Substitutions in an antibody Fv modelled against a DUF4242 domain-containing protein from Desulfobulbaceae

Target sequence, possibly a single domain of the DUF4242 protein: MAEEKIRFLPYEQAAELVAAIQEEEDIDNPDRHILTVYNHEDRAICWFDFDEVMHDAGITGMSEASRQTVTDYVLHRIPDWVQGK

Starting Fv sequence: VH: QVQLQESGPGLVKPSETLSLTCTVSGYSISSGNSWGWIRQPPGKGLEWIGSIIRSRRTYYNPSLKTRVTISVDTSKNQFSLKLSSVTAADTAVYYCARLARHPSGPNGGPPKVRHIWGQGTMVTVSS VL: QSALTQPPSASGSPGQSVTISCTGTSSDIGGYNYVSWYQQHPGKAPKLMIYEVSGRPSGVPDRFSGSKSGNTASLTVSGLQAEDEADYYCSSLASNNIYVFGGGTKLTVL

Backbone model:
Amino acid sequence: MAEEKIRFLPYEQAAELVAAIQEEEDIDNPDRHILTVYNHEDRAICWFDFDEVMHDAGITGMSEASRQTVTDYVLHRIPDWVQGK
Amino acid sequence: QVQLQESGPGLVKPSETLSLTCTVSGYSISSGNSWGWIRQPPGKGLEWIGSIIRSRRTYYNPSLKTRVTISVDTSKNQFSLKLSSVTAADTAVYYCARLARHPSGPNGGPPKVRHIWGQGTMVTVSS
Amino acid sequence: QSALTQPPSASGSPGQSVTISCTGTSSDIGGYNYVSWYQQHPGKAPKLMIYEVSGRPSGVPDRFSGSKSGNTASLTVSGLQAEDEADYYCSSLASNNIYVFGGGTKLTVL
Repeated sequence: MAEEKIRFLPYEQAAELVAAIQEEEDIDNPDRHILTVYNHEDRAICWFDFDEVMHDAGITGMSEASRQTVTDYVLHRIPDWVQGK
Repeated sequence: QVQLQESGPGLVKPSETLSLTCTVSGYSISSGNSWGWIRQPPGKGLEWIGSIIRSRRTYYNPSLKTRVTISVDTSKNQFSLKLSSVTAADTAVYYCARLARHPSGPNGGPPKVRHIWGQGTMVTVSS
Repeated sequence: QSALTQPPSASGSPGQSVTISCTGTSSDIGGYNYVSWYQQHPGKAPKLMIYEVSGRPSGVPDRFSGSKSGNTASLTVSGLQAEDEADYYCSSLASNNIYVFGGGTKLTVL
């Protein structure tokens, strides 16, 4: 049976692909924030819910230390379907 | 409510610079990944002029590139168009727009692809 | 001077289906899935009908559908209604973040 779960890129491939992770207002609900992932061509390739990332990473607020944790969280969860776009 | 509104002179003399401003309300311009200018001459089609991405990088239509400058003022939540050396061929309705490219989230969440256009402003180039 | 080619006009009777084509190159439609379709009624700003080839924004009826094959994207409007009479433009985000529009198609509902 085919797997229905999202497949993620290996960390090294994600780290090469991703140029920036930027906190932005959610266009659909600007009181909330998202993390938008950009490639080296300035194209948005995916987004994460900000509060969900903070919760899943066990972070209560952004700091210099937590920024590395957020980066590592995101780079482990870049879907493989971003490569075709 | 997220809204875009163009402003600037409706009449510009030949050889001068057309200057327009887009004011964004209800959403931080620093959050959008692509803010663009599009024009439409009377009775004709849409022409992309240029965009500014992540409030830092500009991309221009190659046919206009030598005459176009797009800039951002984040403190006013605005982005602007300057088109130099105008002629009658630059007479058009000018639109500002958010041209979104936020694909789906990693858990299959919906794409964030609200394109939002201003209502447009007519600019006439005439003596 | 547009980079994308559309037929200048299309027509159909109420209840029928019409397909509008948009042909580009491997540098735009063929190479990327950032194809959009806009509807424009006279005197109005364009309205996004289709994004990313086939996606439909909230509030757009499912009788509007998009697809692509090779360098050609298609907009299909099924169950034509009088309010579908408008100009339709395709667009693509091409290489080097160059945005291109088609020349537009005037859709007439007979």

The site is an acidic, partly aromatic surface of the target, formed by strands and their adjoining loops. In the starting design, CDR-H1 lies along target residues Glu24 to Pro30, CDR-H2 gathers around Asp42, and the light chain meets the loop bearing Glu41 and Arg43. The long CDR-H3 reaches from Asp26 and Asp28 across to Trp47 and Trp81. Antibody residues are marked HC (heavy chain) or LC (light chain), and unmarked residues belong to the target. Numbering is sequential along each chain and follows no antibody scheme.

All structures and binding effects described here are computed, and none is measured. Each mutant is built on the running best, initially the starting design, and compared with it.

In the first mutant the change is HC Gly105 to Thr, and the predicted verdict is strongly destabilizing for binding. The glycine lies in CDR-H3 and only grazes Trp47 and Trp81. With threonine, the Fv has no reliable placement on the target, so new contacts cannot be assigned. Glycine takes up little room and permits backbone angles that other residues resist, and the loop may depend on either property.

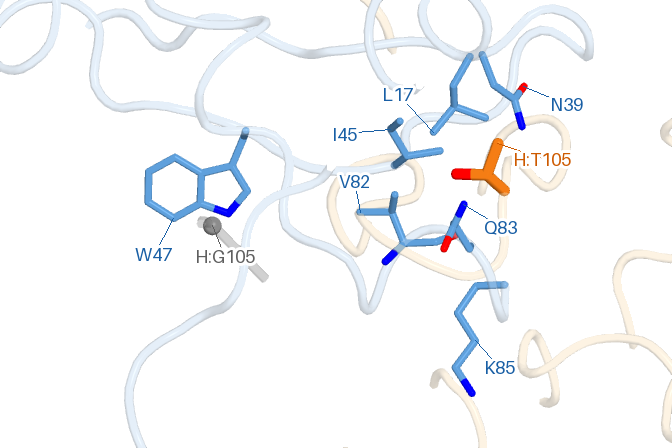
HC Gly105 to Thr, overlaid on the earlier design's pose with target Ile45, Trp47 and Val82 among the residues drawn; in all close-ups the old side chain is gray, the new one orange and target residues blue. These views use one predicted model apiece and draw its polar contacts as dashes; the text follows the consensus of the predictions, so the two can differ.

It seems from the prediction that HC Asn107 to Glu, when placed in the running best, is highly unfavorable to binding. This CDR-H3 asparagine makes only glancing contact with Ile6 and Glu52, and the mutant cannot be positioned with confidence. A carboxylate near Glu52 could be repelled, or the loop may need asparagine to hold its shape. The contacts do not decide between these readings.

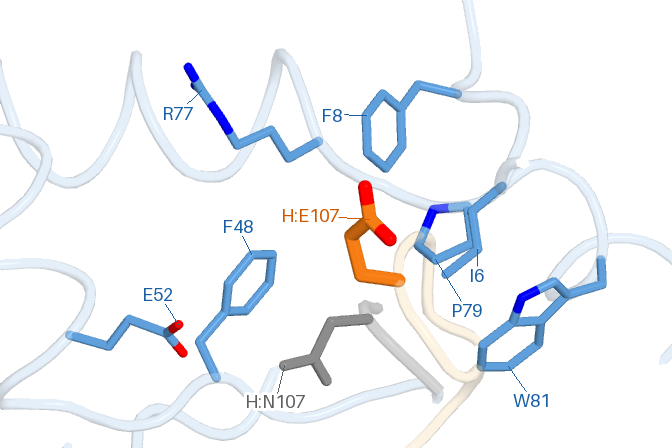
HC Asn107 to Glu, overlaid on the earlier design's pose, with target Ile6, Phe48, Glu52 and Arg77 among the residues drawn.

HC Ile53 to His against the running best is a tie in predicted binding. The CDR-H2 isoleucine rests against Asp42, and histidine keeps that contact while adding a hydrogen bond to it. Meanwhile HC Arg56 loses its salt bridge to the same aspartate. Asp42 already has several polar partners, so the new one may simply displace another. The starting design remains the running best.

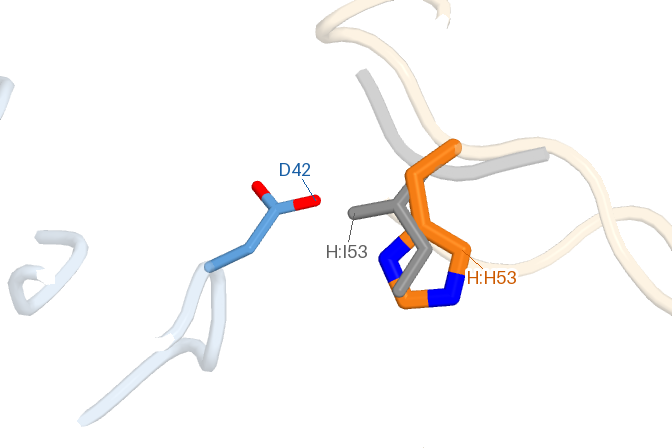
HC Ile53 to His, shown with target Asp42.

For HC Arg57 to Asn, the computed verdict is stabilizing for binding. The arginine lies against Asp42 and forms a salt bridge with it, whereas asparagine stays in contact through a hydrogen bond. HC Pro103 gains contact with Trp81, while the HC Arg56 salt bridge to Asp42 and the HC Ser30 backbone hydrogen bond to Gln22 disappear. In the starting design, HC Arg54, Arg56 and Arg57 all converge on one carboxylate, so a short, neutral donor plausibly relieves crowding of positive charge while still satisfying Asp42. This mutant becomes the running best, and HC Asn57 is carried forward.

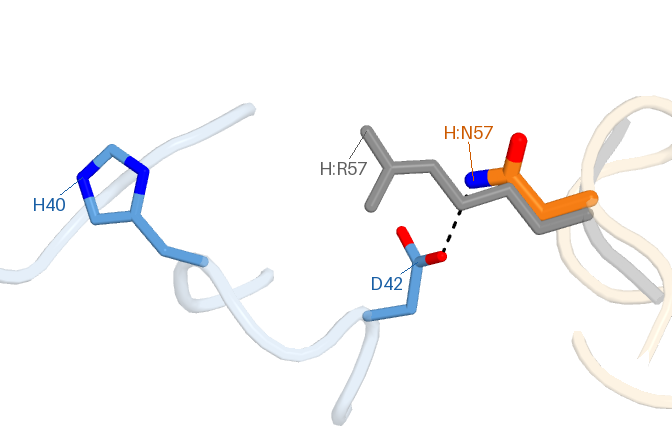
HC Arg57 to Asn, shown with target His40 and Asp42.

Placed in the running best, HC Gly105 to Phe appears very unfavorable to modelled binding. The glycine brushes Trp47, and an aromatic ring might in principle stack there, but the mutant yields no trustworthy binding geometry. The result resembles that for threonine, which suggests that the problem is having a sizeable side chain here, whatever its polarity.

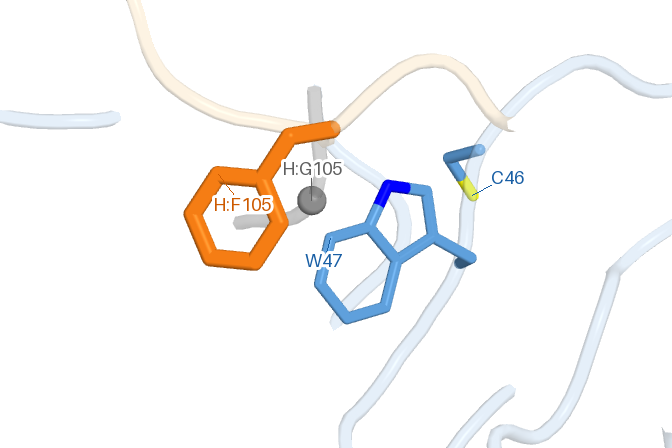
HC Gly105 to Phe, shown with target Cys46 and Trp47.

When HC Pro110 to Arg is set against the running best, the predicted advantage in binding goes to the running best. The backbone of this CDR-H3 proline hydrogen-bonds to Trp47. Arginine loses that bond and is left at the margin of the tryptophan, while the contacts of HC His102 with Trp47 and HC Pro103 with Trp81 also lapse. Proline restricts the backbone, and a flexible replacement may leave the loop less well organized.

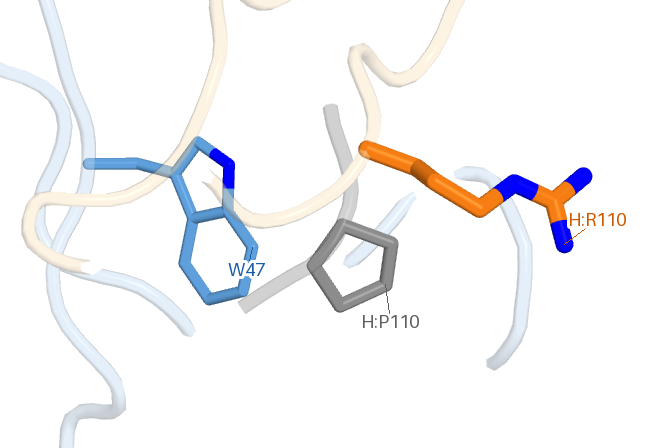
HC Pro110 to Arg, shown with target Trp47.

With HC Pro110 to Val as the change, the prediction is destabilizing for binding. Valine preserves the backbone hydrogen bond to Trp47, and HC Ser28 gains contact with Glu25, but HC His102 and HC Pro103 lose the same tryptophan contacts as in the arginine mutant. Neither loss of the hydrogen bond nor added charge can therefore account for both results. What the two mutants share is removal of the proline ring, which probably helps set the shape of CDR-H3.

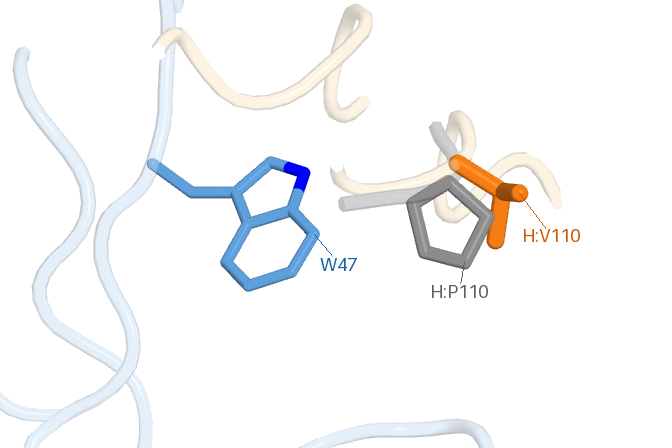
HC Pro110 to Val, shown with target Trp47.

HC Pro103 to Glu, introduced into the running best, seems unfavorable to predicted binding. The proline nestles against Ala44, Ile45 and Trp81, and its backbone hydrogen-bonds to Trp47. Glutamate retains that bond and the Ile45 contact but no longer reaches Ala44 or Trp81. A compact, nonpolar ring likely suits this hydrophobic patch better than a carboxylate, which is costly to withdraw from water without a partner.

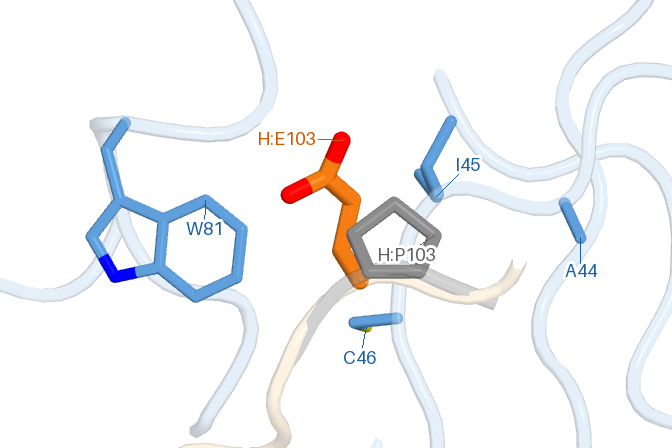
HC Pro103 to Glu, shown with target Ala44, Ile45, Cys46 and Trp81.

Between LC Gly31 to Ala and the running best, computed binding favors the running best. This CDR-L1 glycine only skims Lys85, and alanine has no consistent contact with the target. The larger changes lie elsewhere: LC Tyr32 and LC Leu93 both lose contact with Arg43, and HC Pro103 with Trp81, although HC His102 picks up Ile34. The added methyl group may alter the turn of CDR-L1 and loosen the light chain's hold on Arg43.

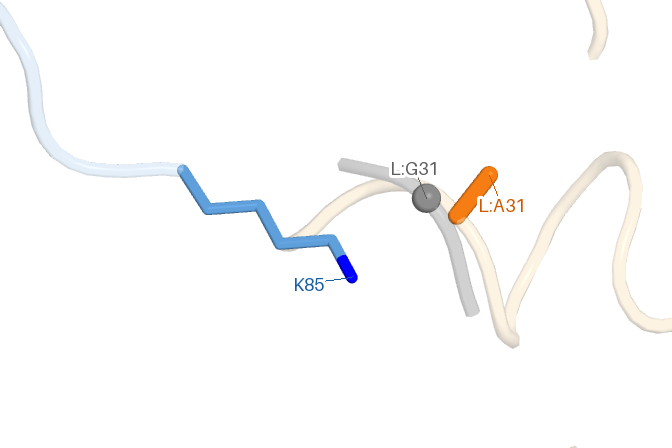
LC Gly31 to Ala, shown with target Lys85.

The substitution HC Lys112 to Arg is predicted to be destabilizing for binding. This CDR-H3 lysine lies against Asp26 and Trp47 and forms salt bridges with both Asp26 and Asp28. Arginine keeps the Asp26 and Trp47 interactions but loses the bridge to Asp28, and HC His102 and HC Pro103 again slip from Trp47 and Trp81, respectively. Since the charge is unchanged, geometry is the likely cause: the small ammonium group may fit between the aspartates better than a broad, flat guanidinium.

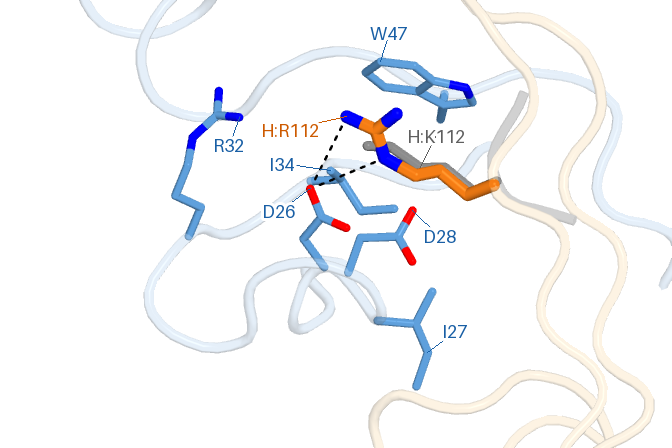
HC Lys112 to Arg, shown with target Asp26, Asp28, Ile34 and Trp47 among the residues drawn.

It appears that HC Gly105 to Ile, when placed in the running best, is strongly unfavorable to computed binding. The glycine's faint contact with Trp47 gives way to a complex whose arrangement is uncertain. Isoleucine, like threonine, branches close to the backbone, but phenylalanine does not and fares similarly. Branching alone is thus an insufficient explanation, and a need for glycine's small size or flexibility fits better.

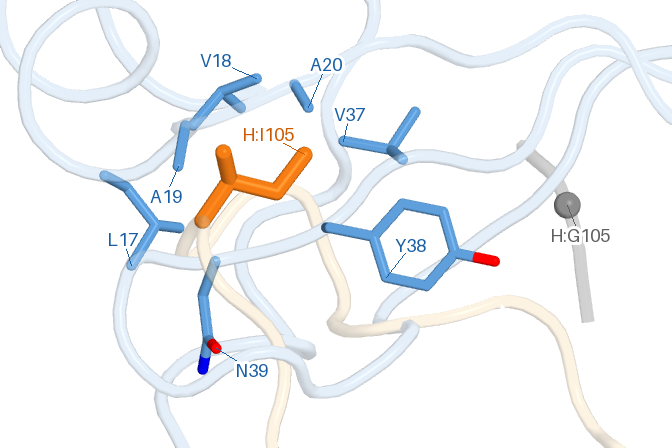
HC Gly105 to Ile, overlaid on the earlier design's pose, with target Leu17, Ala20, Val37 and Tyr38 among the residues drawn.

When HC Arg101 to Asn is set against the running best, the predicted advantage in binding goes to the mutant. Both residues make only marginal contact with Ala44, so the direct contacts of this CDR-H3 position do not explain the result. The gains are in the light chain, where LC Tyr32 forms a hydrogen bond to Glu41 and the LC Leu93 backbone forms one to Arg43. Removing a long, positive side chain near Arg43 may let that target loop settle against the light chain. This mutant becomes the running best, carrying both HC Asn57 and HC Asn101.

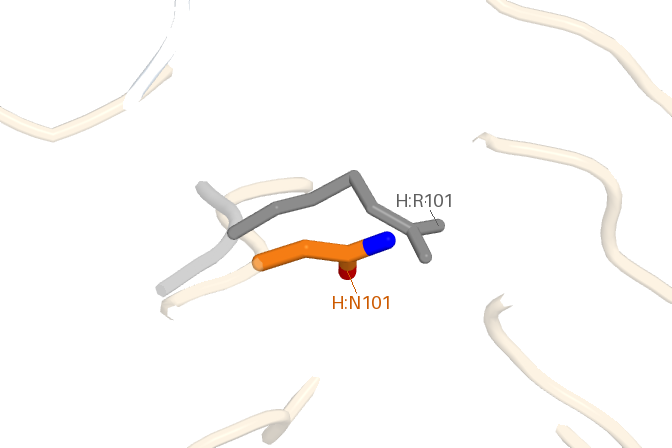
HC Arg101 to Asn, with no target residue close enough to be drawn.

For HC Tyr27 to Asn, the modelled verdict is strongly destabilizing for binding. The CDR-H1 tyrosine spreads over Glu25, Ile27 and Pro30 and hydrogen-bonds to the Glu25 backbone. Asparagine offers only a hydrogen bond to Glu25. HC Arg114 also loses its bond to the Ile27 backbone, and LC Tyr32 its bond to Glu41. The aromatic ring probably provides a broad seat for this target loop that a small amide cannot replace.

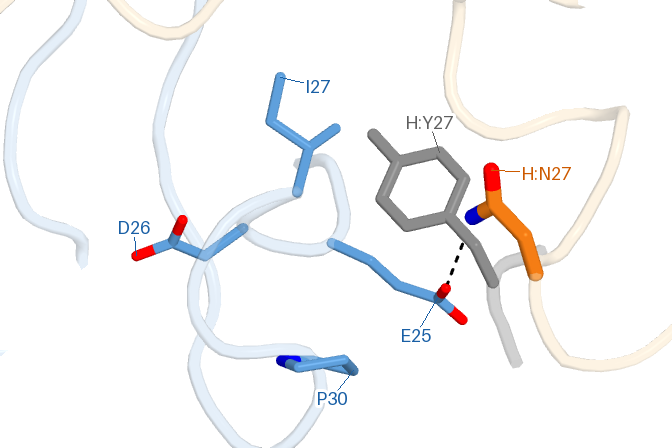
HC Tyr27 to Asn, shown with target Glu25, Asp26, Ile27 and Pro30.

HC Ser28 to Glu, placed in the running best, seems inconsequential for predicted binding. The serine hydrogen-bonds to Glu25 through its backbone, and glutamate does the same. The longer side chain adds contact with Glu25 but also brings two negative charges close together. These effects may cancel, or the side chain may matter little where the backbone makes the bond. HC Ser28 is retained.

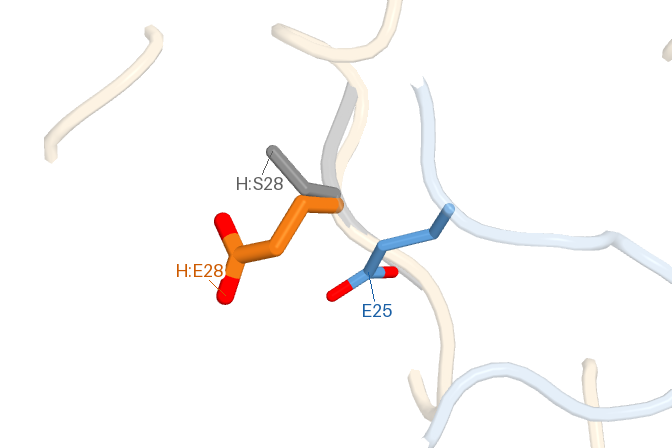
HC Ser28 to Glu, shown with target Glu25.

Comparing HC Arg114 to Leu with the running best gives a large predicted advantage in binding to the running best. The CDR-H3 arginine lies along Ile27 and hydrogen-bonds to its backbone, while the leucine mutant does not settle into a dependable pose. Leucine could supply nonpolar contact, but its side chain cannot donate a hydrogen bond and has no charge to complement the acidic loop. Either loss may contribute.

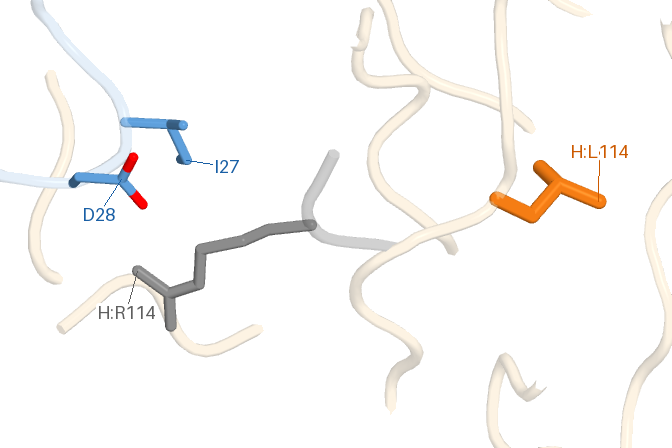
HC Arg114 to Leu, overlaid on the earlier design's pose, with target Ile27 and Asp28.

The change HC Gly105 to Ile, now made with HC Asn101 present, is predicted to be strongly destabilizing for binding. This time contacts can be assigned. Where glycine merely brushes Trp47, isoleucine presses against Cys46, Trp47 and Trp81. HC Ser28 also gains contact with Glu25, and HC Ser30 a backbone hydrogen bond to Gln22. However, HC His102 loses its hydrogen bonds to Glu24 and Thr36, and HC Pro103 its backbone bond to Trp47. The side chain seems to find room only by displacing the rest of the loop, a reading compatible with the other mutants at this position.

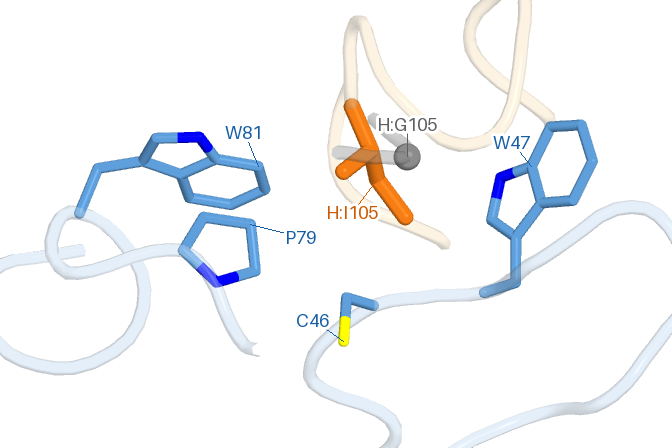
HC Gly105 to Ile, shown with target Cys46, Trp47, Pro79 and Trp81.

The best design overall combines HC Arg57 to Asn with HC Arg101 to Asn. It is predicted to bind better than the starting design, and its interface is modelled with confidence.

Final Fv sequence: VH: QVQLQESGPGLVKPSETLSLTCTVSGYSISSGNSWGWIRQPPGKGLEWIGSIIRSRNTYYNPSLKTRVTISVDTSKNQFSLKLSSVTAADTAVYYCARLANHPSGPNGGPPKVRHIWGQGTMVTVSS VL: QSALTQPPSASGSPGQSVTISCTGTSSDIGGYNYVSWYQQHPGKAPKLMIYEVSGRPSGVPDRFSGSKSGNTASLTVSGLQAEDEADYYCSSLASNNIYVFGGGTKLTVL

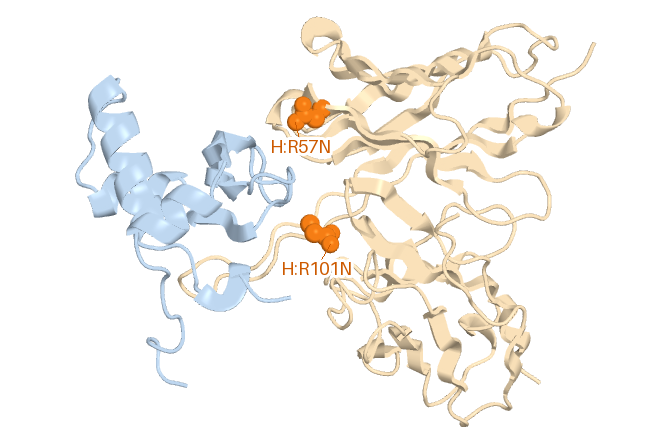
The final complex, with the target in pale blue, the Fv in pale orange and the side chains that differ from the start as orange spheres.

The predictions favor a binder that holds the target's Glu25 to Pro30 segment with a broad aromatic ring at HC Tyr27, a long hydrogen-bond donor at HC Arg114, and a lysine at HC Lys112 to bridge Asp26 and Asp28. Around Trp47 they favor a CDR-H3 that keeps HC Pro103, Gly105, Asn107 and Pro110, apparently as much for loop shape as for direct contact. HC His102, which is not varied here, links that loop to Glu24 and Thr36. Near Asp42 and Arg43 they favor short, neutral amides at HC Asn57 and HC Asn101, with HC Arg54 supplying the salt bridge to Asp42 and LC Gly31 left in place beside the light-chain contacts. Histidine at HC position 53 and glutamate at HC position 28 are tolerated without predicted gain. The changes to avoid are added bulk at HC Gly105 or LC Gly31, glutamate at HC Pro103 or HC Asn107, loss of the HC Pro110 ring, and any assumption that an acidic target always rewards another arginine.